Side-chain requirements for an antibody Fv against the methyltransferase TlyA

The site posed a mixed chemical problem: a binder had to cover hydrophobic and aromatic side chains on a set of strands while also accommodating the acids, amides and hydroxyls of adjacent helices. The target was the 16S/23S rRNA (cytidine-2'-O)-methyltransferase TlyA from bacterium 1XD42-8, possibly a single domain of it. All structures and binding effects reported here were computed, and none was measured in a laboratory.

Target sequence: MAFISLEKVLPAAKSLLSDQGEIVALIKPQFEAGRDKVGKKGVVKDPKVHQEVILKVLQCCRDLQLFPLQLSYSPIKGPEGNIEYLVYLTNATGVLQNEVDEQTVAEIVGEAHTSL

Starting antibody Fv: VH: QVQLQQSDAELVKPGASVKISCKASGYKLILVLIHWAKQKPEQGLEWIGYIFTLNGETKYNEKFKGKATLTADKSSSTAYMQLNSLTSEDSAVYFCKRSGLRHWGQGTTLTVSS VL: DIQMTQSPASLSVSVGETVTITCRASENIDEWLAWYQQKQGKSPQLLVYAASNLADGVPSRFSGSGSGTQYSLKINSLQSEDFGSYYCQHMSSNPPTFGGGTRLEIK

Computed backbone of the complex, before any changes:
Amino acid sequence: MAFISLEKVLPAAKSLLSDQGEIVALIKPQFEAGRDKVGKKGVVKDPKVHQEVILKVLQCCRDLQLFPLQLSYSPIKGPEGNIEYLVYLTNATGVLQNEVDEQTVAEIVGEAHTSL
Amino acid sequence: QVQLQQSDAELVKPGASVKISCKASGYKLILVLIHWAKQKPEQGLEWIGYIFTLNGETKYNEKFKGKATLTADKSSSTAYMQLNSLTSEDSAVYFCKRSGLRHWGQGTTLTVSS
Amino acid sequence: DIQMTQSPASLSVSVGETVTITCRASENIDEWLAWYQQKQGKSPQLLVYAASNLADGVPSRFSGSGSGTQYSLKINSLQSEDFGSYYCQHMSSNPPTFGGGTRLEIK
């Protein structure tokens, strides 16, 4: 099984979008964190690491002109028990404010750890 | 520009059902959890449950299983809570709240009058 | 369920005073705690998330602190617009229960 960071996949996905295109992408903390932050069996459990990973992915998206509109946790953990997240992105320009800010990320991470 | 608008106050008879709406303006309900809470006069807040709008998955406080049913309609950007078998104990203000946003809906007052 | 014991239940204070409201959880909640302000007839508004982080737009006279089972919301130099009710909520497990609330009245 090949594991690829979103940083490497999103440029190609963006190139396939029409004007006003939309993407839902899966954020897997175990694939986006540095190796020294990944626990046994490839599990990342620390909510602070989850927040850091999500913020990094969001910045990567913005650098690619893919604007985060919504963020949530995935209702199903990954195979090894990782909590994973979903981000809704658009390439539409102009009108959207910073809808997914640091407070939003903290709330979503907290909700994931409450619910899963 | 992001707002949650709840339906108007309801006056209903015991034993009836009611369906309270929570409409998002300014965005689609794609990846959000819509939470619901109950507040009786001079009492605290109780969490009822949420619905995840992507797939319709719900989670309930055990206290409200059978009482509340949560649904969402992505095409109208509206979440719903149905309350069944109403009694005077269900008289309260009900709020919706989107995950990851600070804003709550304005509240819907439900009065169950015998 | 985790029980949240909030105190005091009500408090009368003058503008300019400092107020501390506390919440005690029945078990460790690892700082997964939020504070809300609710004005009469309005919906709750978030003040503090993750025990100590101020929500955007909240005046710096508000601060949250605590760990484990013990948490506090402090309001320095109380202003007239701060009256209303305050609630804590844990988000450590399901259900995410609320404290009983604190009604803050201005003398």
């Amino acid at each position: 099984m090949a594991f690829i960071s979103l940083e490497k996949v999103l440029p190609a996905a963006k190139s396939l979008l029409s004007d006003q295109g939309e993407i839902v992408a899966l954020i897997k903390p175990q694939f986006e964190a540095g190796r020294d932050k990944v626990g046994k069996k490839g599990v990342v459990k620390d909510p602070k690491v989850h927040q850091e990973v999500i913020l990094k992915v969001l910045q990567c998206c913005r650098d690619l002109q893919l604007f985060p509109l919504q963020l949530s946790y995935s209702p199903i953990k990954g195979p090894e028990g990782n909590i994973e997240y979903l981000v809704y992105l658009t390439n539409a320009t102009g009108v959207l404010q910073n809808e997914v800010d640091e407070q939003t990320v903290a709330e979503i991470v907290g909700e994931a750890h409450t619910s899963l | 520009q992001v707002q949650l608008q709840q339906s108007d106050a309801e006056l209903v008879k015991p034993g009836a059902s009611v369906k309270i709406s929570c409409k998002a303006s300014g965005y689609k309900l794609i990846l959000v959890l819509i939470h619901w809470a109950k507040q009786k006069p001079e009492q605290g807040l109780e969490w009822i449950g949420y619905i995840f709008t992507l797939n319709g998955e719900t989670k309930y406080n055990e206290k409200f299983k059978g009482k509340a049913t949560l649904t969402a309609d992505k095409s109208s950007s509206t979440a719903y809570m149905q309350l069944n078998s109403l009694t005077s104990e269900d008289s309260a203000v009900y709020f919706c709240k989107r995950s990851g946003l600070r804003h709550w809906g304005q509240g819907t007052t439900l009065t169950v009058s015998s | 369920d985790i029980q949240m014991t909030q105190s005091p239940a009500s408090l009368s204070v003058s503008v300019g005073e400092t107020v501390t409201i506390t919440c005690r959880a029945s078990e460790n909640i690892d700082e997964w705690l939020a504070w809300y302000q609710q004005k009469q007839g309005k919906s709750p508004q978030l003040l503090v998330y993750a025990a100590s982080n101020l929500a955007d737009g909240v005046p710096s006279r508000f601060s949250g602190s605590g760990s484990g089972t013990q948490y506090s919301l402090k309001i320095n130099s109380l202003q007239s617009e701060d009256f209303g009710s305050y609630y804590c909520q844990h988000m450590s497990s399901n259900p995410p229960t609320f404290g009983g609330g604190t009604r803050l009245e201005i003398k």

Residues are numbered sequentially along each chain. Antibody residues are marked heavy or light, and all others belong to the target. Each candidate was made from, and compared with, the best design so far, called the working design.

Relative to the starting design, light Tyr49Asn was predicted to make the interaction weaker. The framework tyrosine had rested against helical Gln103 and Ala106, whereas asparagine only grazed them and Glu107. The smaller amide probably could not replace the ring's broad surface, and new packing by light Trp32 and Met91 did not compensate.

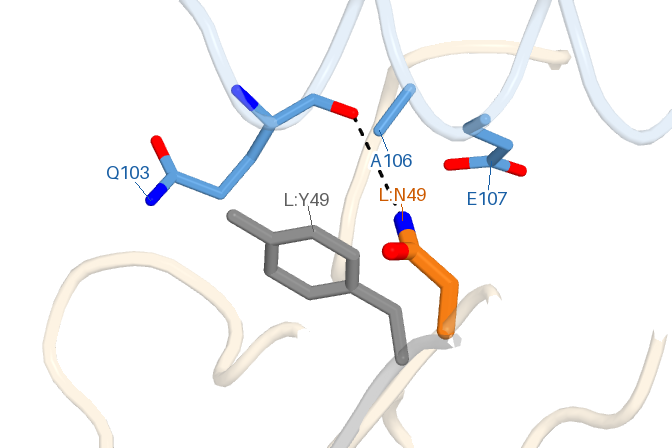
Light Tyr49Asn beside target Gln103, Ala106 and Glu107, with the old side chain gray, the new one orange and target residues blue. Throughout, dashed lines are the polar contacts of just the one model drawn; a bond that most other predictions lack is treated as absent in the text.

For heavy Leu31Arg/Ser99Asn, predicted binding became far worse, and the complex could not be modelled reliably. In CDR-H1, heavy Leu31 had packed against Val24, Leu86, Val87 and Tyr88, with its backbone hydrogen-bonded to Gln70. Heavy Ser99 in CDR-H3 had lain at the margin of Ile108 and Glu111. A charge on the hydrophobic strand patch was a plausible cause, although the substitutions were not separated.

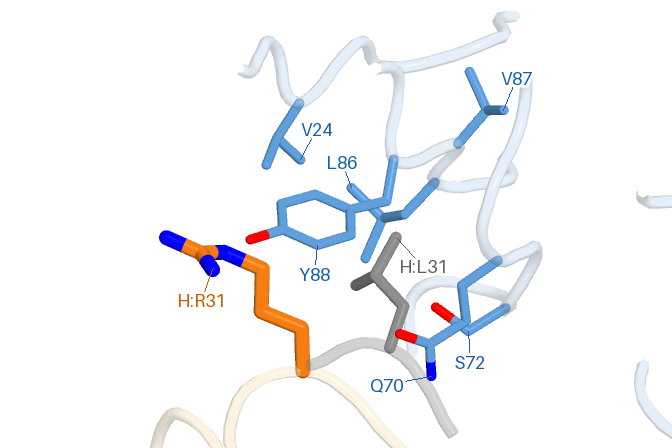
Heavy Leu31Arg with target Val24, Gln70, Leu86, Val87 and Tyr88.

Heavy Lys28Met/Leu31Tyr greatly weakened predicted binding, also leaving the placement of the Fv uncertain. Methionine could not reproduce the salt bridge from heavy Lys28 to Glu22, and tyrosine may have been too bulky for the leucine's site. Either CDR-H1 change could have been responsible.

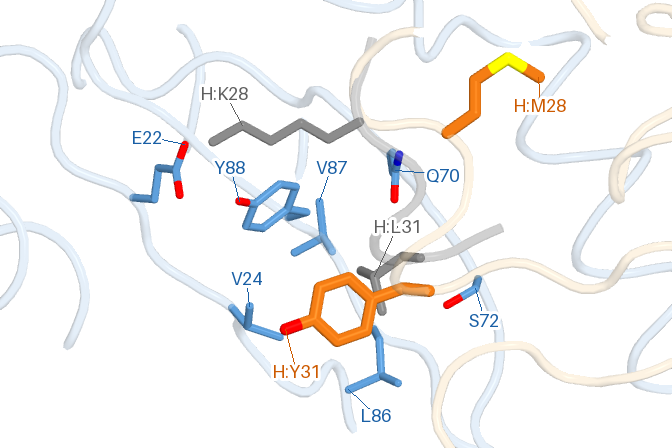
Heavy Lys28Met/Leu31Tyr with target Glu22, Val24, Gln70, Leu86 and Tyr88.

Heavy Arg98His/light Ser93Arg rendered the Fv neither more nor less potent as a predicted binder. Heavy Arg98 in CDR-H3 had only skirted Leu69 and Gln70, and histidine made no persistent contact. In CDR-L3, light residue 93 stayed at the edge of Thr114. Both positions seemed peripheral at this stage, and new packing of heavy Tyr27 on Gln70 brought no net gain.

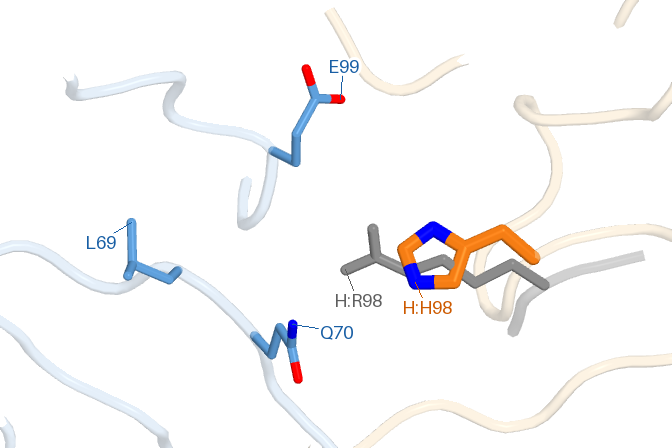
Heavy Arg98His near target Leu69, Gln70 and Glu99.

Heavy Tyr27Asn/Gly100Ala appeared detrimental to predicted binding and gave no dependable model of the complex. Heavy Tyr27 in CDR-H1 had only brushed Gln70, but the backbone of heavy Gly100 in CDR-H3 had hydrogen-bonded to Thr104 and Glu107. A methyl group might have disturbed that close approach to the helix, though this pair alone could not show it.

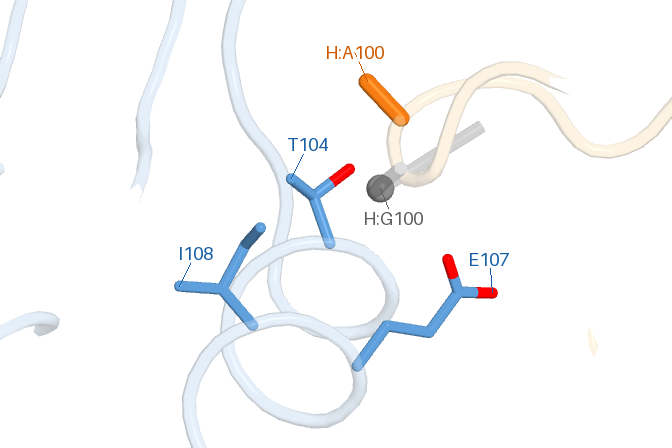
Heavy Gly100Ala beside target Thr104, Glu107 and Ile108.

Relative to the working design, heavy Leu54Phe/Glu57Trp made the predicted interaction neither stronger nor weaker. In CDR-H2, phenylalanine packed against Val24 and Leu86, where leucine had scarcely reached Leu86. Tryptophan kept the glutamate's contact with Pro75 and added Ile76. The contacts did not explain why the extra hydrophobic packing brought no benefit.

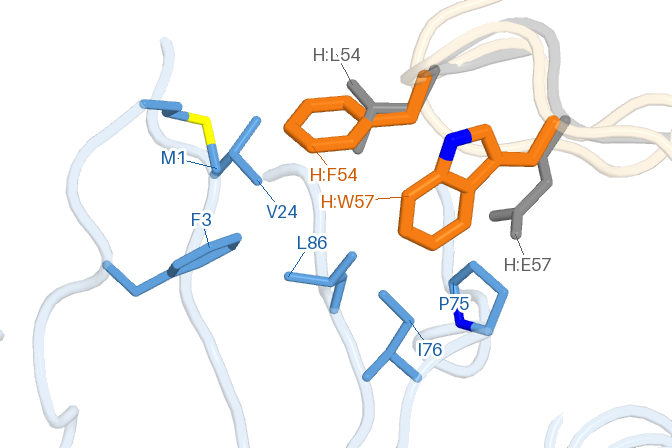
Heavy Leu54Phe/Glu57Trp with target Val24, Pro75, Ile76 and Leu86.

With heavy Leu33Ala, predicted binding stayed about where it was. The CDR-H1 leucine had leaned on Tyr73, and alanine made no lasting target contact. Meanwhile, heavy Arg98 formed a salt bridge with Glu99, and heavy Leu101 gained packing and a backbone hydrogen bond with Glu107. Either these offset the loss or the leucine had contributed little.

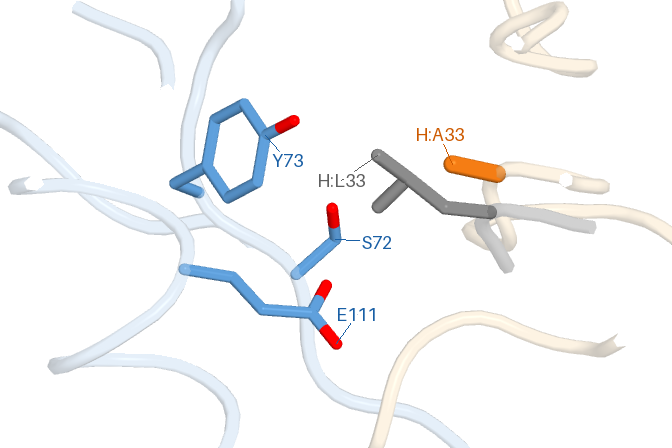
Heavy Leu33Ala near target Ser72, Tyr73 and Glu111.

Heavy Phe52Asp/Lys97Asn sharply weakened predicted binding, and no reliable binding geometry emerged. Heavy Phe52 in CDR-H2 had covered Ser72 and Pro75, a surface probably ill suited to a small carboxylate. Heavy Lys97 at the base of CDR-H3 had made only glancing contact with Glu107 and Glu111, but its charge may have complemented them. The effects could not be separated.

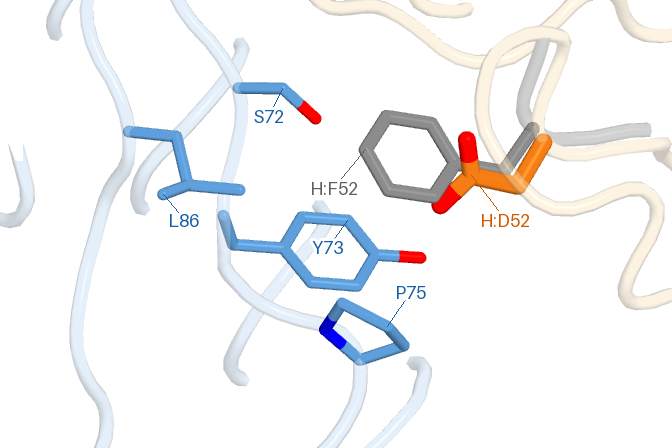
Heavy Phe52Asp, laid onto the earlier design's pose, with target Ser72, Tyr73, Pro75 and Leu86.

Heavy Leu31Ile/Ser99Gly rendered the Fv about equally potent in predicted binding. Isoleucine kept the backbone bond to Gln70 and the packing on Leu86, Val87 and Tyr88, trading Val24 for Gln70 and Leu71. Glycine, like serine, hardly engaged the helix. Heavy Gly100 lost its bond to Glu107, while heavy Phe52, Arg98 and Leu101 gained contacts. Set beside the arginine and tyrosine candidates, this suggested that heavy position 31 suited a medium aliphatic side chain.

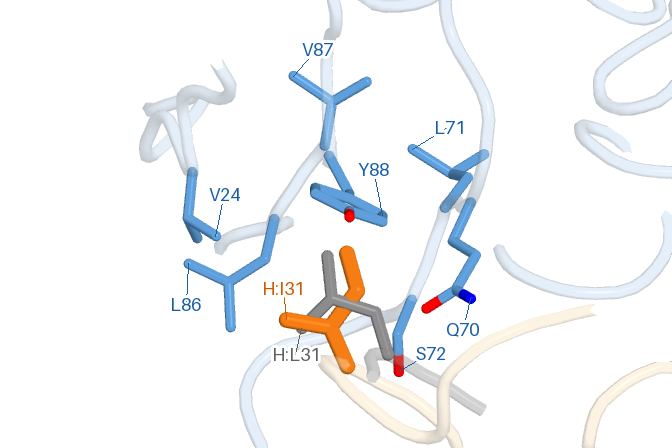
Heavy Leu31Ile with target Val24, Gln70, Leu71, Leu86, Val87 and Tyr88.

Heavy Gly100Ala alone appeared detrimental to binding in the predictions. Alanine retained the backbone hydrogen bond to Glu107 but merely packed against Thr104, to which glycine had hydrogen-bonded. This substitution was therefore unfavorable even without heavy Tyr27Asn, probably because the loop needed glycine's small size or backbone freedom next to the helix.

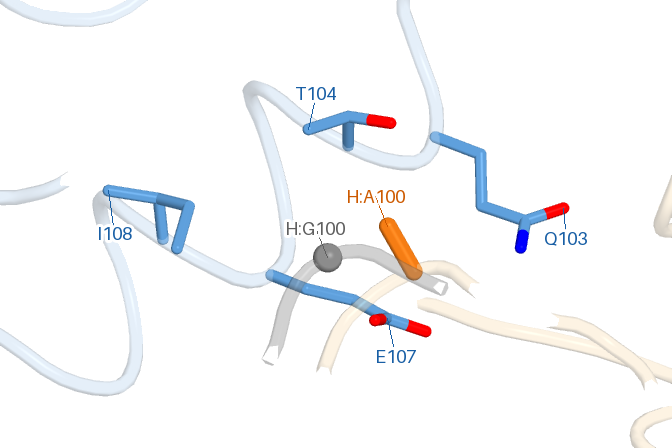
Heavy Gly100Ala with target Gln103, Thr104, Glu107 and Ile108.

Relative to the working design, heavy Ile30Pro/Gly100Pro made the predicted interaction far weaker, with no trustworthy placement of the Fv. Heavy Ile30 in CDR-H1 had packed on Tyr88 and, like heavy Gly100, had hydrogen-bonded to the target through its backbone, in its case to Gln70. Proline lacks an amide hydrogen and restricts the main chain, so it could have disrupted either loop.

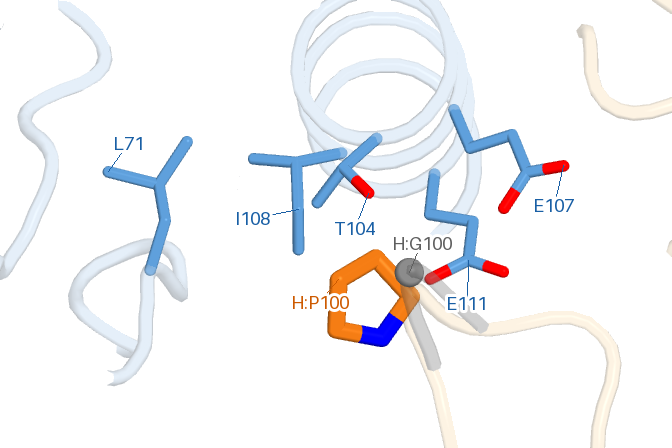
Heavy Gly100Pro near target Thr104, Glu107, Ile108 and Glu111.

For heavy Tyr50Pro, predicted binding remained essentially the same. The CDR-H2 tyrosine had hydrogen-bonded to Tyr73, whereas proline made no stable contact. That bond was apparently dispensable, perhaps because water could satisfy the same groups. None of the substitutions so far had been retained.

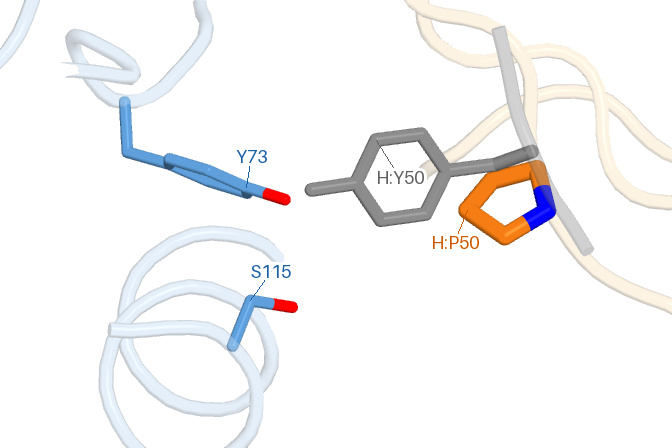
Heavy Tyr50Pro near target Tyr73 and Ser115.

Heavy Ile34Met strengthened predicted binding and entered the working design. Neither residue at this CDR-H1 position touched the target consistently, and heavy Val32 lost its packing on Gln70, so the contacts did not account for the gain. An indirect effect on how the loop sat against the antibody core was possible.

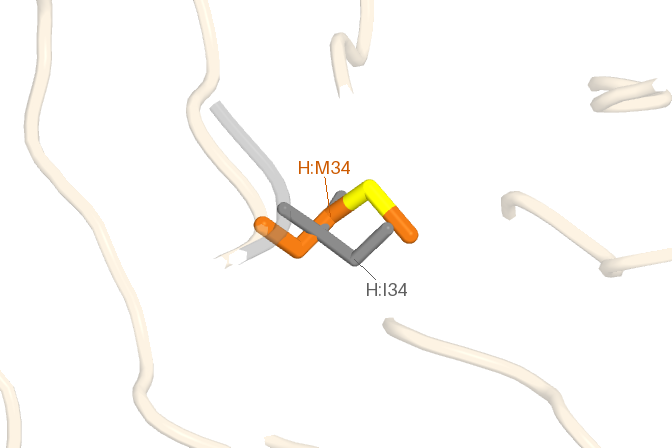
Heavy Ile34Met, with no target residue close enough to be drawn.

Heavy Val32Ile/Leu33Tyr rendered the Fv a more potent predicted binder, and both substitutions were carried forward. The longer isoleucine restored packing on Gln70. Tyrosine kept the leucine's contact with Tyr73, extended it to Ser72 and hydrogen-bonded to the Tyr73 backbone. A ring bearing a hydroxyl plausibly suited this strand by supplying both surface and a polar partner, though neither change was tested alone. Elsewhere, heavy Arg102 gained packing on Gln103 and heavy Ser99 lost a hydrogen bond it had acquired with Glu111.

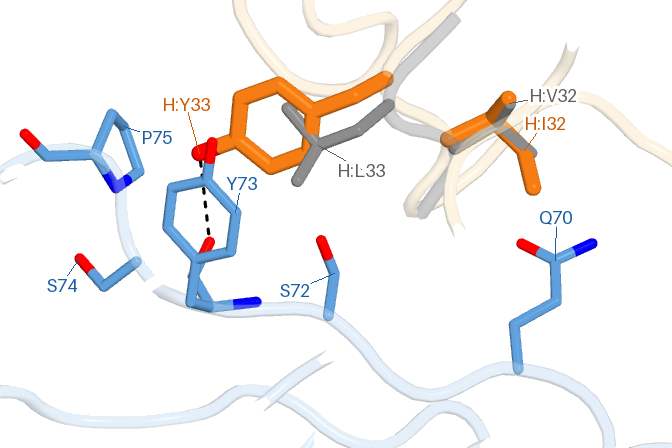
Heavy Val32Ile/Leu33Tyr with target Gln70, Ser72 and Tyr73.

Heavy Leu101Gly appeared beneficial to predicted binding and joined the working design. The CDR-H3 leucine had pressed against Glu107, whereas glycine hydrogen-bonded to it through the backbone. Heavy Ser99 regained its bond to Glu111, heavy Arg98 formed a salt bridge with Glu99 and heavy Leu31 packed on Val24, although heavy Glu57 lost Pro75. Removing the hydrophobic side chain probably let the loop present its polar groups to the acidic helix.

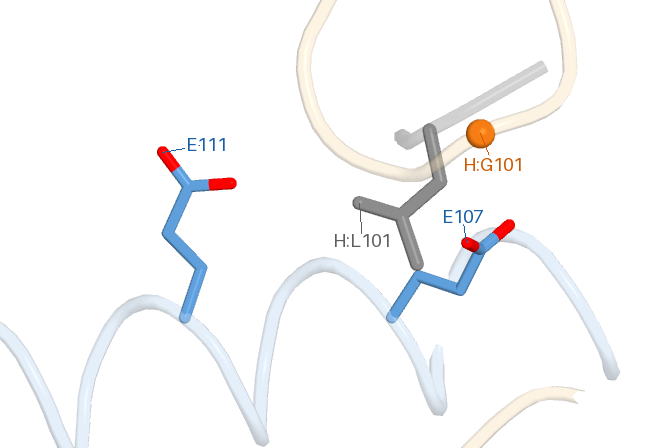
Heavy Leu101Gly beside target Glu107 and Glu111.

Relative to that design, heavy Leu54Phe/light Pro95His made the predicted interaction stronger, and both were kept. Phenylalanine again reached Val24 and Leu86, while neither residue at light position 95 in CDR-L3 made sustained target contact. Heavy Phe52 gained packing on Ser72, light Met91 packed on Glu107, and Glu111 exchanged a hydrogen bond with heavy His35 for one with the heavy Gly100 backbone. Because heavy Leu54Phe had given no gain alongside heavy Glu57Trp in the starting design, the improvement could not be assigned to the ring alone.

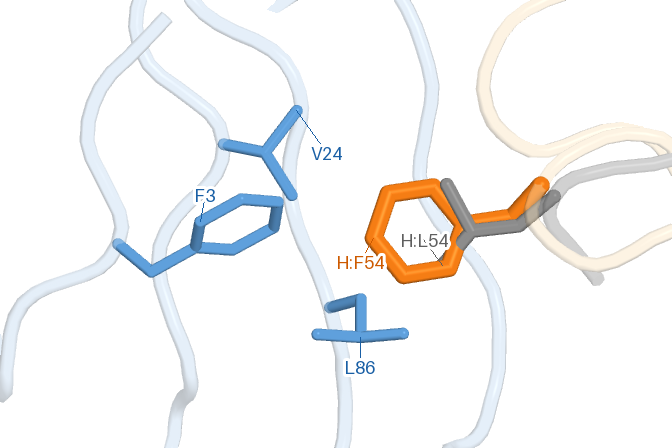
Heavy Leu54Phe with target Phe3, Val24 and Leu86.

With light Ser93Ala, predicted binding stayed about the same, and the serine was retained. By this stage it hydrogen-bonded to Tyr73 and Glu111. Alanine lost those bonds but preserved the packing on Tyr73 and the backbone bond to Ser115. The hydroxyl therefore seemed to add little net benefit.

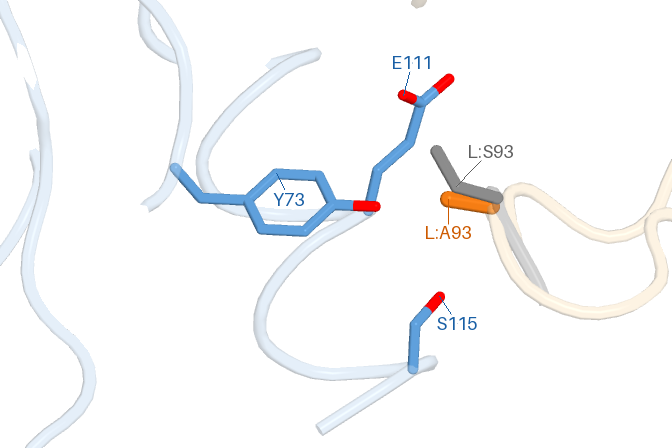
Light Ser93Ala with target Tyr73, Glu111 and Ser115.

Heavy Ile30Met/Ser99Lys greatly weakened predicted binding and was not adopted. Methionine preserved the contacts with Gln70 and Tyr88 and added Val24. Lysine replaced the serine's hydrogen bond to Glu111 with packing, and bonded instead to Tyr73 and Ser115. Heavy Leu31 lost Val24, heavy Tyr33 lost Ser72 and heavy Gly100 lost Glu111, despite a new salt bridge from heavy Arg102 to Glu107 and renewed packing of heavy Glu57 on Pro75. Either longer side chain may have displaced its neighbors.

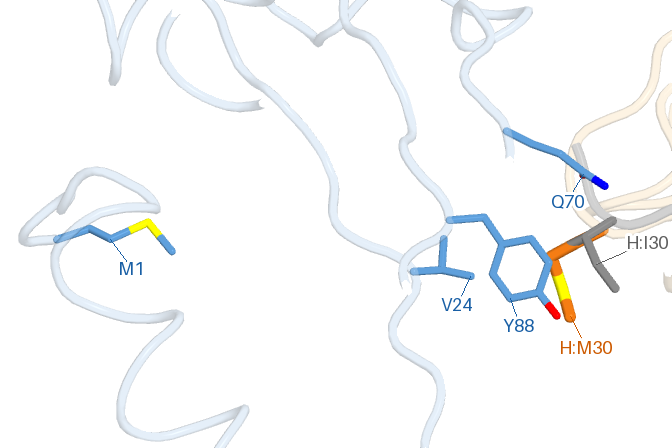
Heavy Ile30Met with target Met1, Val24, Gln70 and Tyr88.

The best design overall carried heavy Val32Ile/Leu33Tyr/Ile34Met/Leu54Phe/Leu101Gly and light Pro95His. It was predicted to bind far better than the starting Fv, and its interface was modelled with confidence.

Final antibody Fv: VH: QVQLQQSDAELVKPGASVKISCKASGYKLILIYMHWAKQKPEQGLEWIGYIFTFNGETKYNEKFKGKATLTADKSSSTAYMQLNSLTSEDSAVYFCKRSGGRHWGQGTTLTVSS VL: DIQMTQSPASLSVSVGETVTITCRASENIDEWLAWYQQKQGKSPQLLVYAASNLADGVPSRFSGSGSGTQYSLKINSLQSEDFGSYYCQHMSSNHPTFGGGTRLEIK

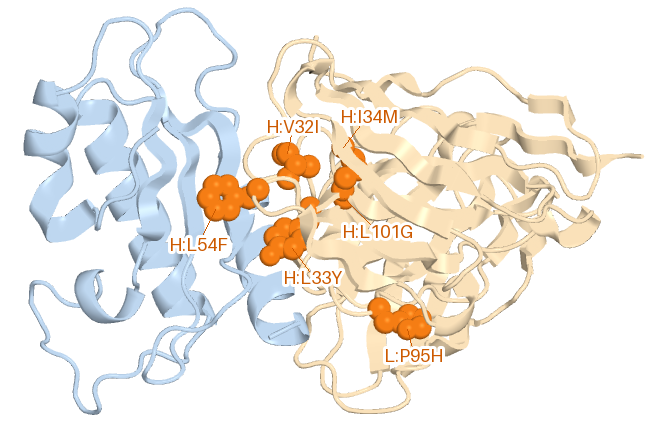
The whole final complex, with the target pale blue, the binder pale orange and side chains that differ from the start shown as orange spheres.

On the strands, the predictions favored designs with a medium aliphatic residue at heavy 31 against Val24, Leu86, Val87 and Tyr88, flanked by heavy Lys28 paired with Glu22 and by backbone bonds to Gln70. The best design added isoleucine at heavy 32, tyrosine at heavy 33 for Ser72 and Tyr73, and phenylalanine at heavy 54 beside heavy Phe52, although these additions were made only in pairs. Away from the target, methionine was favored at heavy 34.

On the helices, the predictions favored a compact CDR-H3, with glycines at heavy 100 and 101 offering backbone groups to Glu111 and Glu107, and an aromatic ring at light 49 against Gln103 and Ala106. Heavy Arg102, paired with Asp101, and light Trp32 and Met91 also carried the interface but were never varied. The side-chain hydrogen bonds of heavy Tyr50 and light Ser93 appeared optional.

The clearest changes to avoid, by these predictions, were adding a side chain at heavy 100 and replacing light Tyr49 with a small amide. On the weaker evidence of paired substitutions, they also disfavored charge or bulk at heavy 31, loss of the charge at heavy 28 or 97, an acid at heavy 52, proline or methionine at heavy 30, and residues larger than serine at heavy 99.